# Design review of a nanobody against a Corynebacterium IS110 family transposase

The target was an IS110 family transposase from Corynebacterium, possibly a single domain of it.

Target sequence: MAYDFVIGMDVGKYFHHACVLDPQGRQVLSKRINQHEGSLRKIFGKFLTSDAEVLVVVDQPNNIGRLTVTVAQAIGADVRYLPGL

Starting nanobody, numbered sequentially along the chain: EVKLVESGGGLVQPGGSLRLSCAASGSNVTIEDMGWYRQTPGKQRDLVADIEDDGSLIYGDSVKGRFTISRDNTKNTVYLQMNSLKPEDTAVYYCYGWVDGEGFYWGQGTQVTVSS

Modelled complex:
Amino acid sequence: MAYDFVIGMDVGKYFHHACVLDPQGRQVLSKRINQHEGSLRKIFGKFLTSDAEVLVVVDQPNNIGRLTVTVAQAIGADVRYLPGL
Amino acid sequence: EVKLVESGGGLVQPGGSLRLSCAASGSNVTIEDMGWYRQTPGKQRDLVADIEDDGSLIYGDSVKGRFTISRDNTKNTVYLQMNSLKPEDTAVYYCYGWVDGEGFYWGQGTQVTVSS
Repeated sequence: MAYDFVIGMDVGKYFHHACVLDPQGRQVLSKRINQHEGSLRKIFGKFLTSDAEVLVVVDQPNNIGRLTVTVAQAIGADVRYLPGL
Repeated sequence: EVKLVESGGGLVQPGGSLRLSCAASGSNVTIEDMGWYRQTPGKQRDLVADIEDDGSLIYGDSVKGRFTISRDNTKNTVYLQMNSLKPEDTAVYYCYGWVDGEGFYWGQGTQVTVSS
């Protein structure tokens, strides 16, 4: 499946690092994001339009990553776990 | 409640320039990120440019080097300077802004047509 944006999330207890890639694999944003639902909705939502396909890749699917996964799924992004990391 | 009003669209020849403006009104709340999308008939809506509340900038690949986003926080206004316009830039341009606790607000759009 081809994605218009891929958002890589290095999740942490207090904040996350988000890296957004365009279809050519170029970095369009790299930003620290607080562990807060509103902050997550903002970053994901600006790349998720009615026609855009967005993949959120999370490095930890456990309790630390749960808010990130929950928000991404709630707004309609695909979510994948980065295995073996 | 925030209302966003775009202006500055129109018809321009290839190689020309336009400056879009988007003014936010009817609110005392802080508008964090502001930006622009565009919609070409029959195609996906593209993220054109975004200016973050910390000043970080995002540009779509097809407009990098030609378009410049800026904002005036004292007027809650975002601008898009569009230079070296091409026929493929023809689209309806939509302004947006994010308000914490409320979400995204969107303008009604302004038509930009680049035609030889």

All structures and outcomes were computed rather than measured, with each effect judged by comparing the predicted interfaces of two designs.

Round 1. Mutating the nanobody's glutamate 52 to arginine (CDR2) and aspartate 100 to glutamate (CDR3) was predicted to weaken binding relative to the starting design. Glu52 had formed salt bridges with the target's Lys31 and Lys46, while Asp100 only grazed its His36 and Gly38. The variant could not be placed reliably. An arginine facing lysines was a plausible source of repulsion, though the mutations were not tested separately.

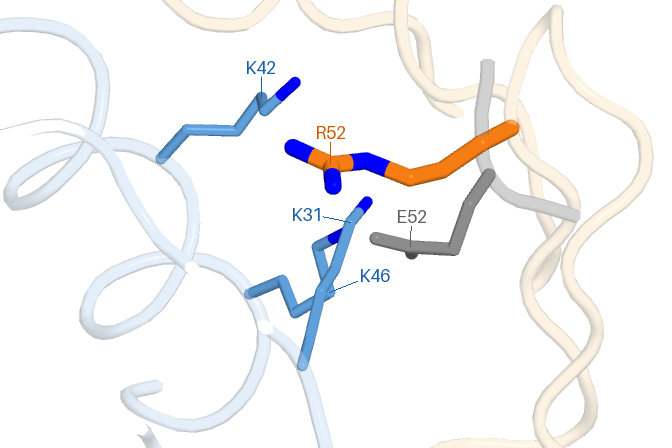
Glutamate 52 to arginine, overlaid on the earlier pose near target Lys31, Lys42 and Lys46, with the old side chain gray, the new one orange and target residues blue. Dashes in these pictures mark polar contacts in a single prediction; some don't hold up in repeat predictions, and the text doesn't count them.

Round 2. Glutamate 52 to glutamine, together with tryptophan 98 to aspartate in CDR3, gave a poorer predicted binder than the starting design. Glutamine removed the charge that had paired with the target's Lys31 and Lys46, and aspartate removed a ring that had rested against its Arg41 and Lys42. No dependable pose emerged, and either loss could have been responsible.

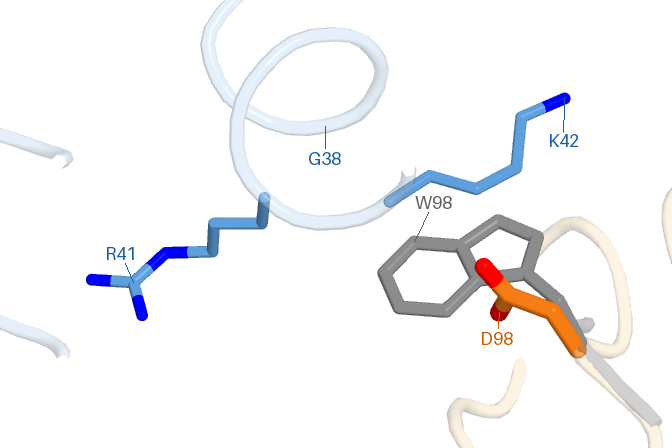
Tryptophan 98 to aspartate, overlaid on the earlier pose beside target Gly38, Arg41 and Lys42.

Round 3. Serine 56 to aspartate in CDR2 and tryptophan 98 to phenylalanine were jointly predicted to be beneficial, and this variant became the current lead. Ser56 had made no consistent contact, whereas Asp56 formed a salt bridge with Lys31 on a target strand. Phe98 lay against the target's helical Arg41 and Lys42 as tryptophan had. Such long side chains offer hydrocarbon stems on which a ring can rest, and the smaller ring appeared sufficient. The gain could not be assigned to either mutation alone.

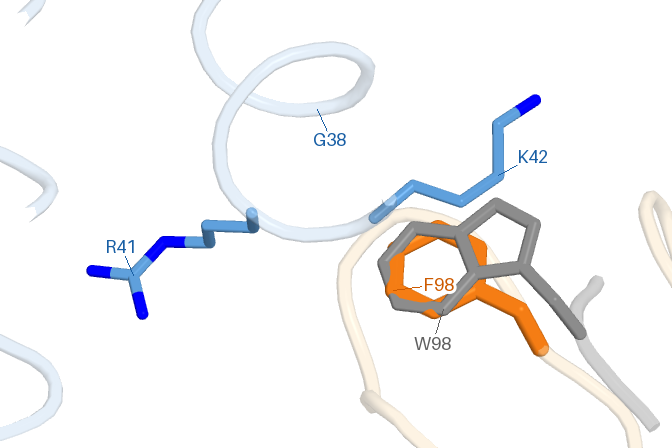
Tryptophan 98 to phenylalanine, with target Gly38, Arg41 and Lys42.

Round 4. With glutamate 32 to aspartate in CDR1 and glutamate 52 to aspartate, predicted binding was much weaker than for the current lead. Glu32 had paired with the target's Lys42, and Glu52 had lain along Lys31 while pairing with it and Lys46. The model found no convincing pose. Both mutations kept the charge but shortened the side chain, suggesting that reach mattered at one or both positions.

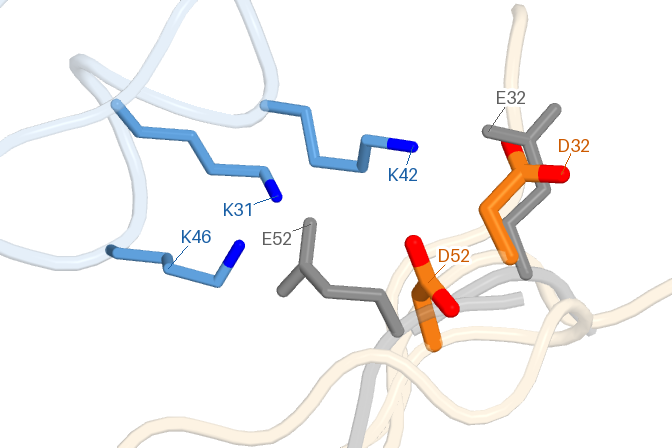
Glutamate 52 to aspartate and glutamate 32 to aspartate, overlaid on the earlier pose near target Lys31, Lys42 and Lys46.

Round 5. The variant carrying isoleucine 58 to lysine in CDR2 and phenylalanine 98 to leucine scored far below the current lead. Ile58 had made a hydrophobic contact with the target's Leu29, and Phe98 had covered Arg41 and Lys42. The new pose was too uncertain to interpret. Placing a charge beside a nonpolar strand residue and removing the ring were both possible causes.

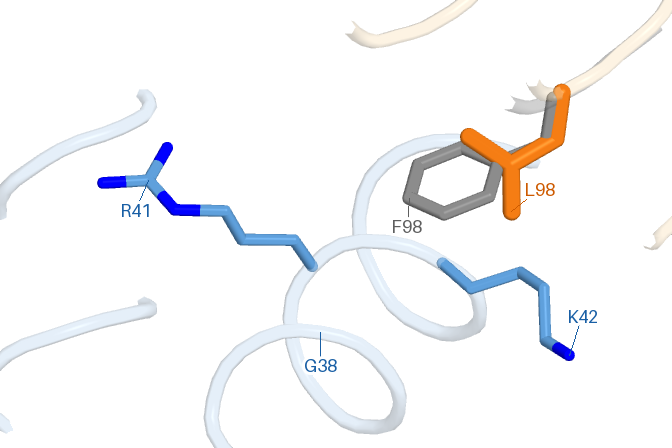
Phenylalanine 98 to leucine, overlaid on the earlier pose near target Gly38, Arg41 and Lys42.

Round 6. Isoleucine 58 to leucine, combined with phenylalanine 104 to tyrosine in CDR3, was predicted to strengthen binding, and both joined the current lead. Leu58 stayed on the same target strand, touching Val28 where isoleucine had touched Leu29. Tyr104 kept phenylalanine's packing against the target's Lys42, Gly45 and Lys46 and added hydrogen bonds to the backbone of Lys42 and Lys46. Glycine leaves room for a ring to approach a helix closely, which probably suited tyrosine, although Leu58 may also have contributed.

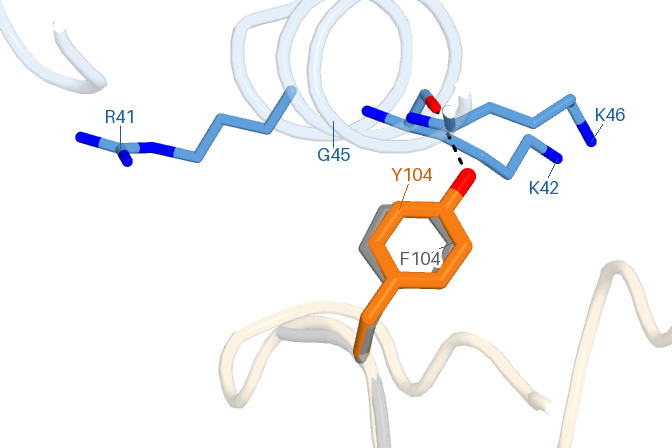
Phenylalanine 104 to tyrosine, with target Arg41, Lys42, Gly45 and Lys46.

Round 7. Aspartate 53 to phenylalanine in CDR2 and tyrosine 96 to isoleucine in CDR3 were together predicted to be strongly deleterious. Asp53 had formed a salt bridge with the target's Lys42, and Tyr96 had brushed Lys46, but neither replacement made a lasting contact. The nanobody's Glu52 picked up a salt bridge with Lys42 but stopped packing against Lys31. Its Asp54 also lost a salt bridge with Lys31, and its Asp50 lost packing against Lys46. The disturbance thus appeared to spread across the acidic CDR2.

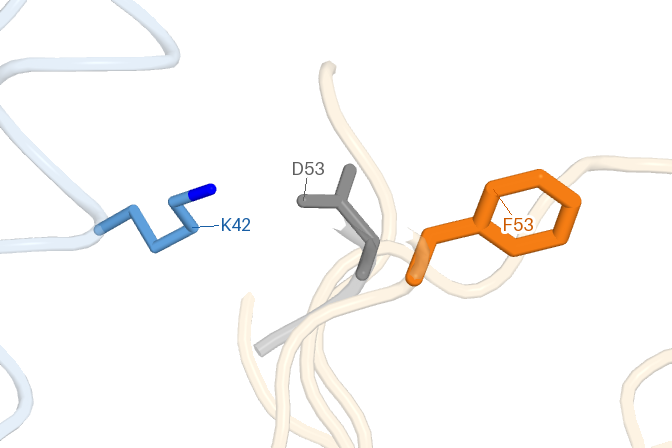
Aspartate 53 to phenylalanine, with target Lys42.

Round 8. On its own, tyrosine 104 to lysine made a much poorer predicted binder. It removed the ring that had lain over the target's Lys42, Gly45 and Lys46, along with the backbone hydrogen bonds, and left no trustworthy pose. Since phenylalanine had also served here, the likely causes were the missing aromatic surface and a positive charge introduced among lysines.

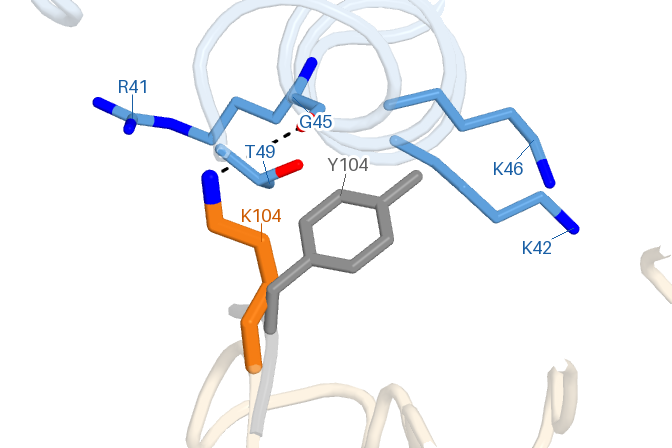
Tyrosine 104 to lysine, with target Arg41, Lys42, Gly45, Lys46 and Thr49.

Round 9. Phenylalanine 98 to leucine, this time alone, was predicted to weaken binding sharply. The lead's ring had rested on the target's Arg41 and Lys42, whereas the leucine variant had no reliable placement. Tryptophan and phenylalanine had both made this contact, so the site seemed to need a flat aromatic face beyond simple hydrophobicity. This mutation might also have sufficed to explain round 5, leaving the effect of Lys58 unknown.

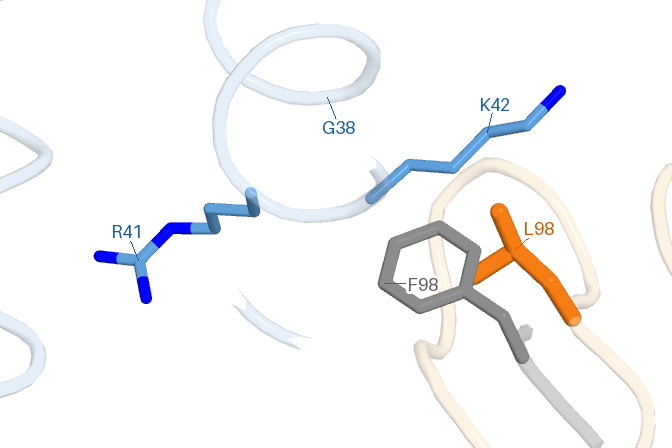
Phenylalanine 98 to leucine, with target Gly38, Arg41 and Lys42.

Round 10. Pairing leucine 58 to phenylalanine with phenylalanine 98 to threonine produced a design that scored far below the current lead. Leu58 had touched the target's Val28 and Phe98 its Arg41 and Lys42, but the variant's pose was unresolved. The result fitted a need for a ring at 98, and so said little about whether 58 could accept one.

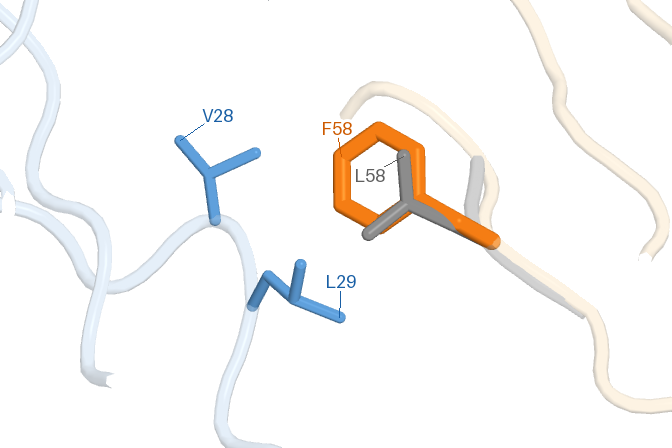
Leucine 58 to phenylalanine, overlaid on the earlier pose near target Val28 and Leu29.

Round 11. After aspartate 33 to glutamine in CDR1 and phenylalanine 98 to tyrosine, predicted binding was far weaker. Asp33 had lain against the target's Lys42 and formed salt bridges with it and Lys46. The nanobody now adopted a different pose, with Gln33 only skimming the target's Phe15, Arg32 and Asn34, and Tyr98 leaving Arg41 and Lys42 for Arg32. Losing an acid that tied the helix lysines together could have released the original pose, but the added hydroxyl at 98 could not be ruled out.

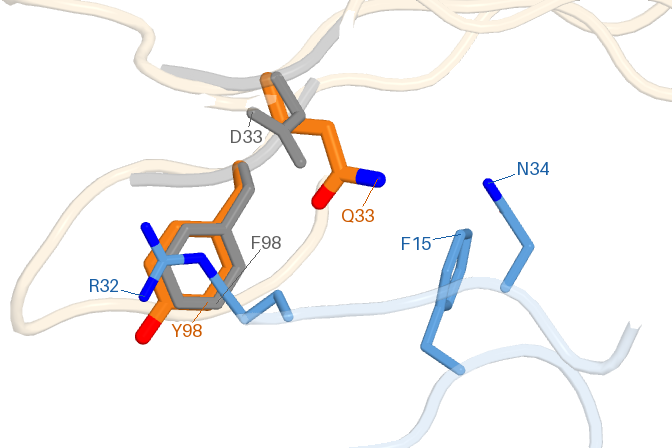
Aspartate 33 to glutamine and phenylalanine 98 to tyrosine, with the old binder overlaid on the new pose near target Phe15, Arg32 and Asn34.

Round 12. The combination of aspartate 50 to glutamate in CDR2 and aspartate 100 to glycine was predicted to be highly deleterious. Asp50 had both packed against and paired with the target's Lys46, while Asp100 had been at the fringe, near His36 and Gly38. No credible pose remained. A longer acid may have fitted poorly against Lys46, or glycine may have loosened CDR3.

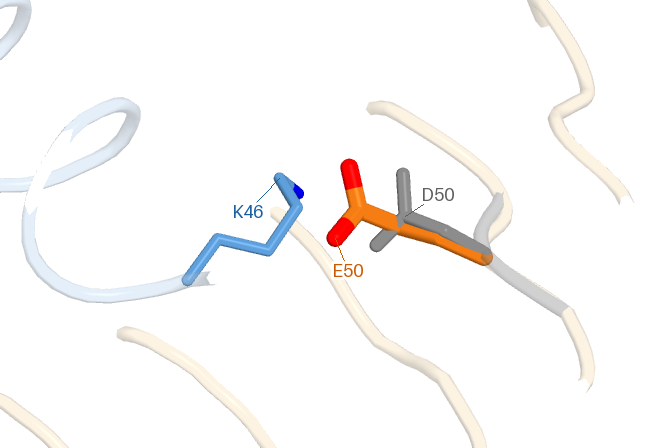
Aspartate 50 to glutamate, overlaid on the earlier pose beside target Lys46.

Round 13. The single mutation aspartate 50 to tryptophan was predicted to weaken binding greatly. Trp50 still packed against the target's Lys46 but could not form the salt bridge. The nanobody's Tyr96 gained a hydrogen bond to the target's Gly45 backbone and contact with Thr49, while its Leu58 came away from Val28. The added contacts apparently did not compensate, suggesting that this position needed a compact acid.

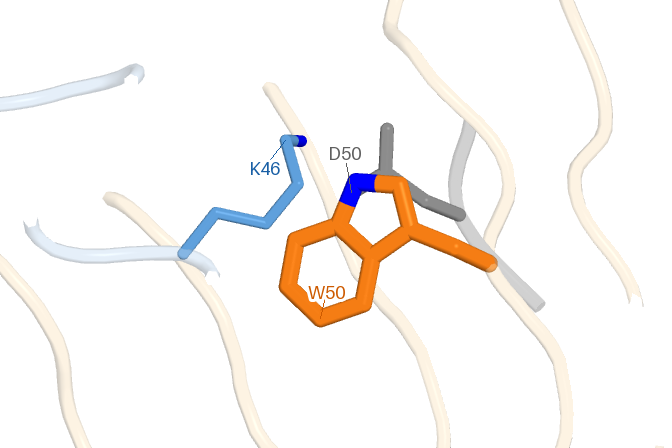
Aspartate 50 to tryptophan, with target Lys46.

Round 14. With tyrosine 96 to phenylalanine, the design scored below the current lead. Tyr96 had only lightly touched the target's Lys46, and Phe96 made no persistent contact. The nanobody's Leu58 again lost its contact with the target's Val28. The hydroxyl may have helped position the nanobody, but the contacts did not clearly explain the decline.

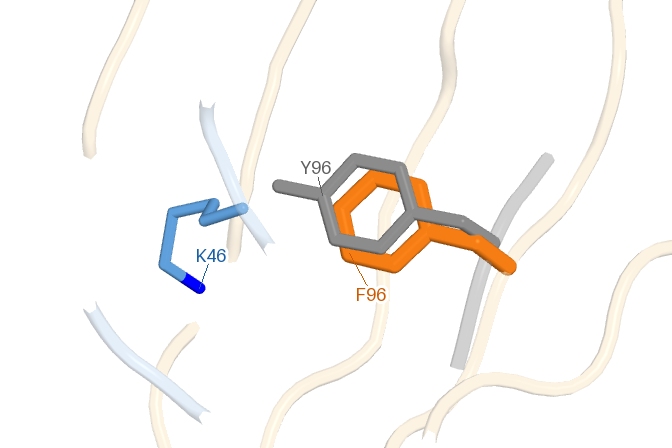
Tyrosine 96 to phenylalanine, with target Lys46.

Round 15. Changing aspartate 50 to lysine and aspartate 53 to proline gave a far poorer predicted binder. These acids had paired with the target's Lys46 and Lys42, respectively, and the variant could not be positioned with confidence. Lys50 would be expected to repel Lys46, while proline removed a charge and may have distorted CDR2. Their separate effects remained unknown.

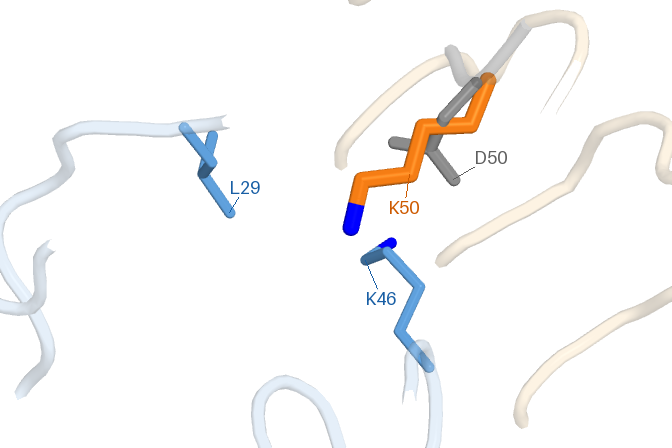
Aspartate 50 to lysine, overlaid on the earlier pose near target Leu29 and Lys46.

Round 16. Glutamate 52 to methionine was predicted to be beneficial and was carried forward. Met52 gave up the salt bridges with the target's Lys31 and Lys46, kept the packing against Lys31 and added contact with Leu29. The lysines retained other nanobody partners, Asp54 and Asp56 for Lys31 and Asp33 and Asp50 for Lys46. The charge at 52 was therefore probably redundant in this design, and a long nonpolar chain suited the strand better. Arginine, glutamine and aspartate offered no comparably nonpolar side chain, though each had been tried only alongside another mutation.

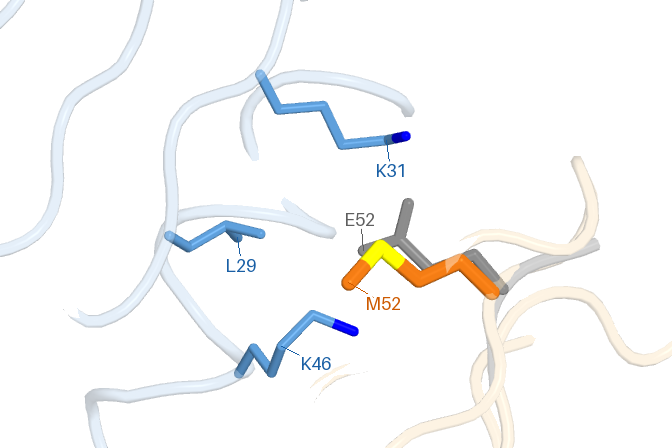
Glutamate 52 to methionine, with target Leu29, Lys31 and Lys46.

The best design came from round 16 and was a far better predicted binder than the start, with a confidently modelled interface. It carried Met52, Asp56, Leu58, Phe98 and Tyr104.

Final sequence: EVKLVESGGGLVQPGGSLRLSCAASGSNVTIEDMGWYRQTPGKQRDLVADIMDDGDLLYGDSVKGRFTISRDNTKNTVYLQMNSLKPEDTAVYYCYGFVDGEGYYWGQGTQVTVSS

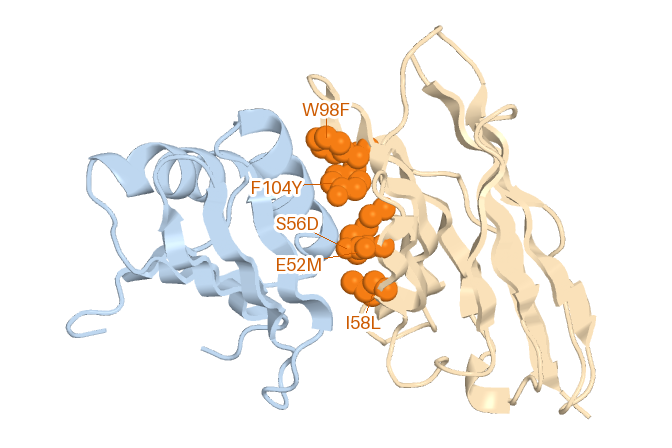
The final complex, with the target pale blue, the nanobody pale orange and the side chains that differ from the start as orange spheres.

Overall, the predictions favored an acidic binder surface facing the target's lysines. The nanobody's Glu32, Asp33 and Asp53 paired with Lys42, its Asp33 and Asp50 with Lys46, and its Asp54 and Asp56 with Lys31. They also favored aromatic rings on the target helix, with Phe98 against Arg41 and Lys42, and Tyr104 over Gly45, hydrogen bonding to the neighboring backbone. On the target strand, nonpolar Met52 and Leu58 together covered Val28, Leu29 and Lys31.

The nanobody framework supplied further contacts, none tested by mutation. Tyr37 bonded to the target's Lys46 backbone and, with Trp106, touched Thr49. Gln44 bonded to the target's Asp4 and the Asp51 backbone, Leu47 met its Phe47, and Asp61 paired with its Arg26 despite lying near the like-charged Asp22.

The clearest things to avoid, according to the predictions, were leucine in place of the ring at binder position 98, lysine at 104, tryptophan in place of Asp50 and removal of the Tyr96 hydroxyl. Paired mutations argued more tentatively against shortening Glu32, replacing Asp33 or Asp53, or adding positive charge to CDR2. The only acid profitably exchanged was Glu52, where the target lysines had other partners and a nonpolar surface lay within reach.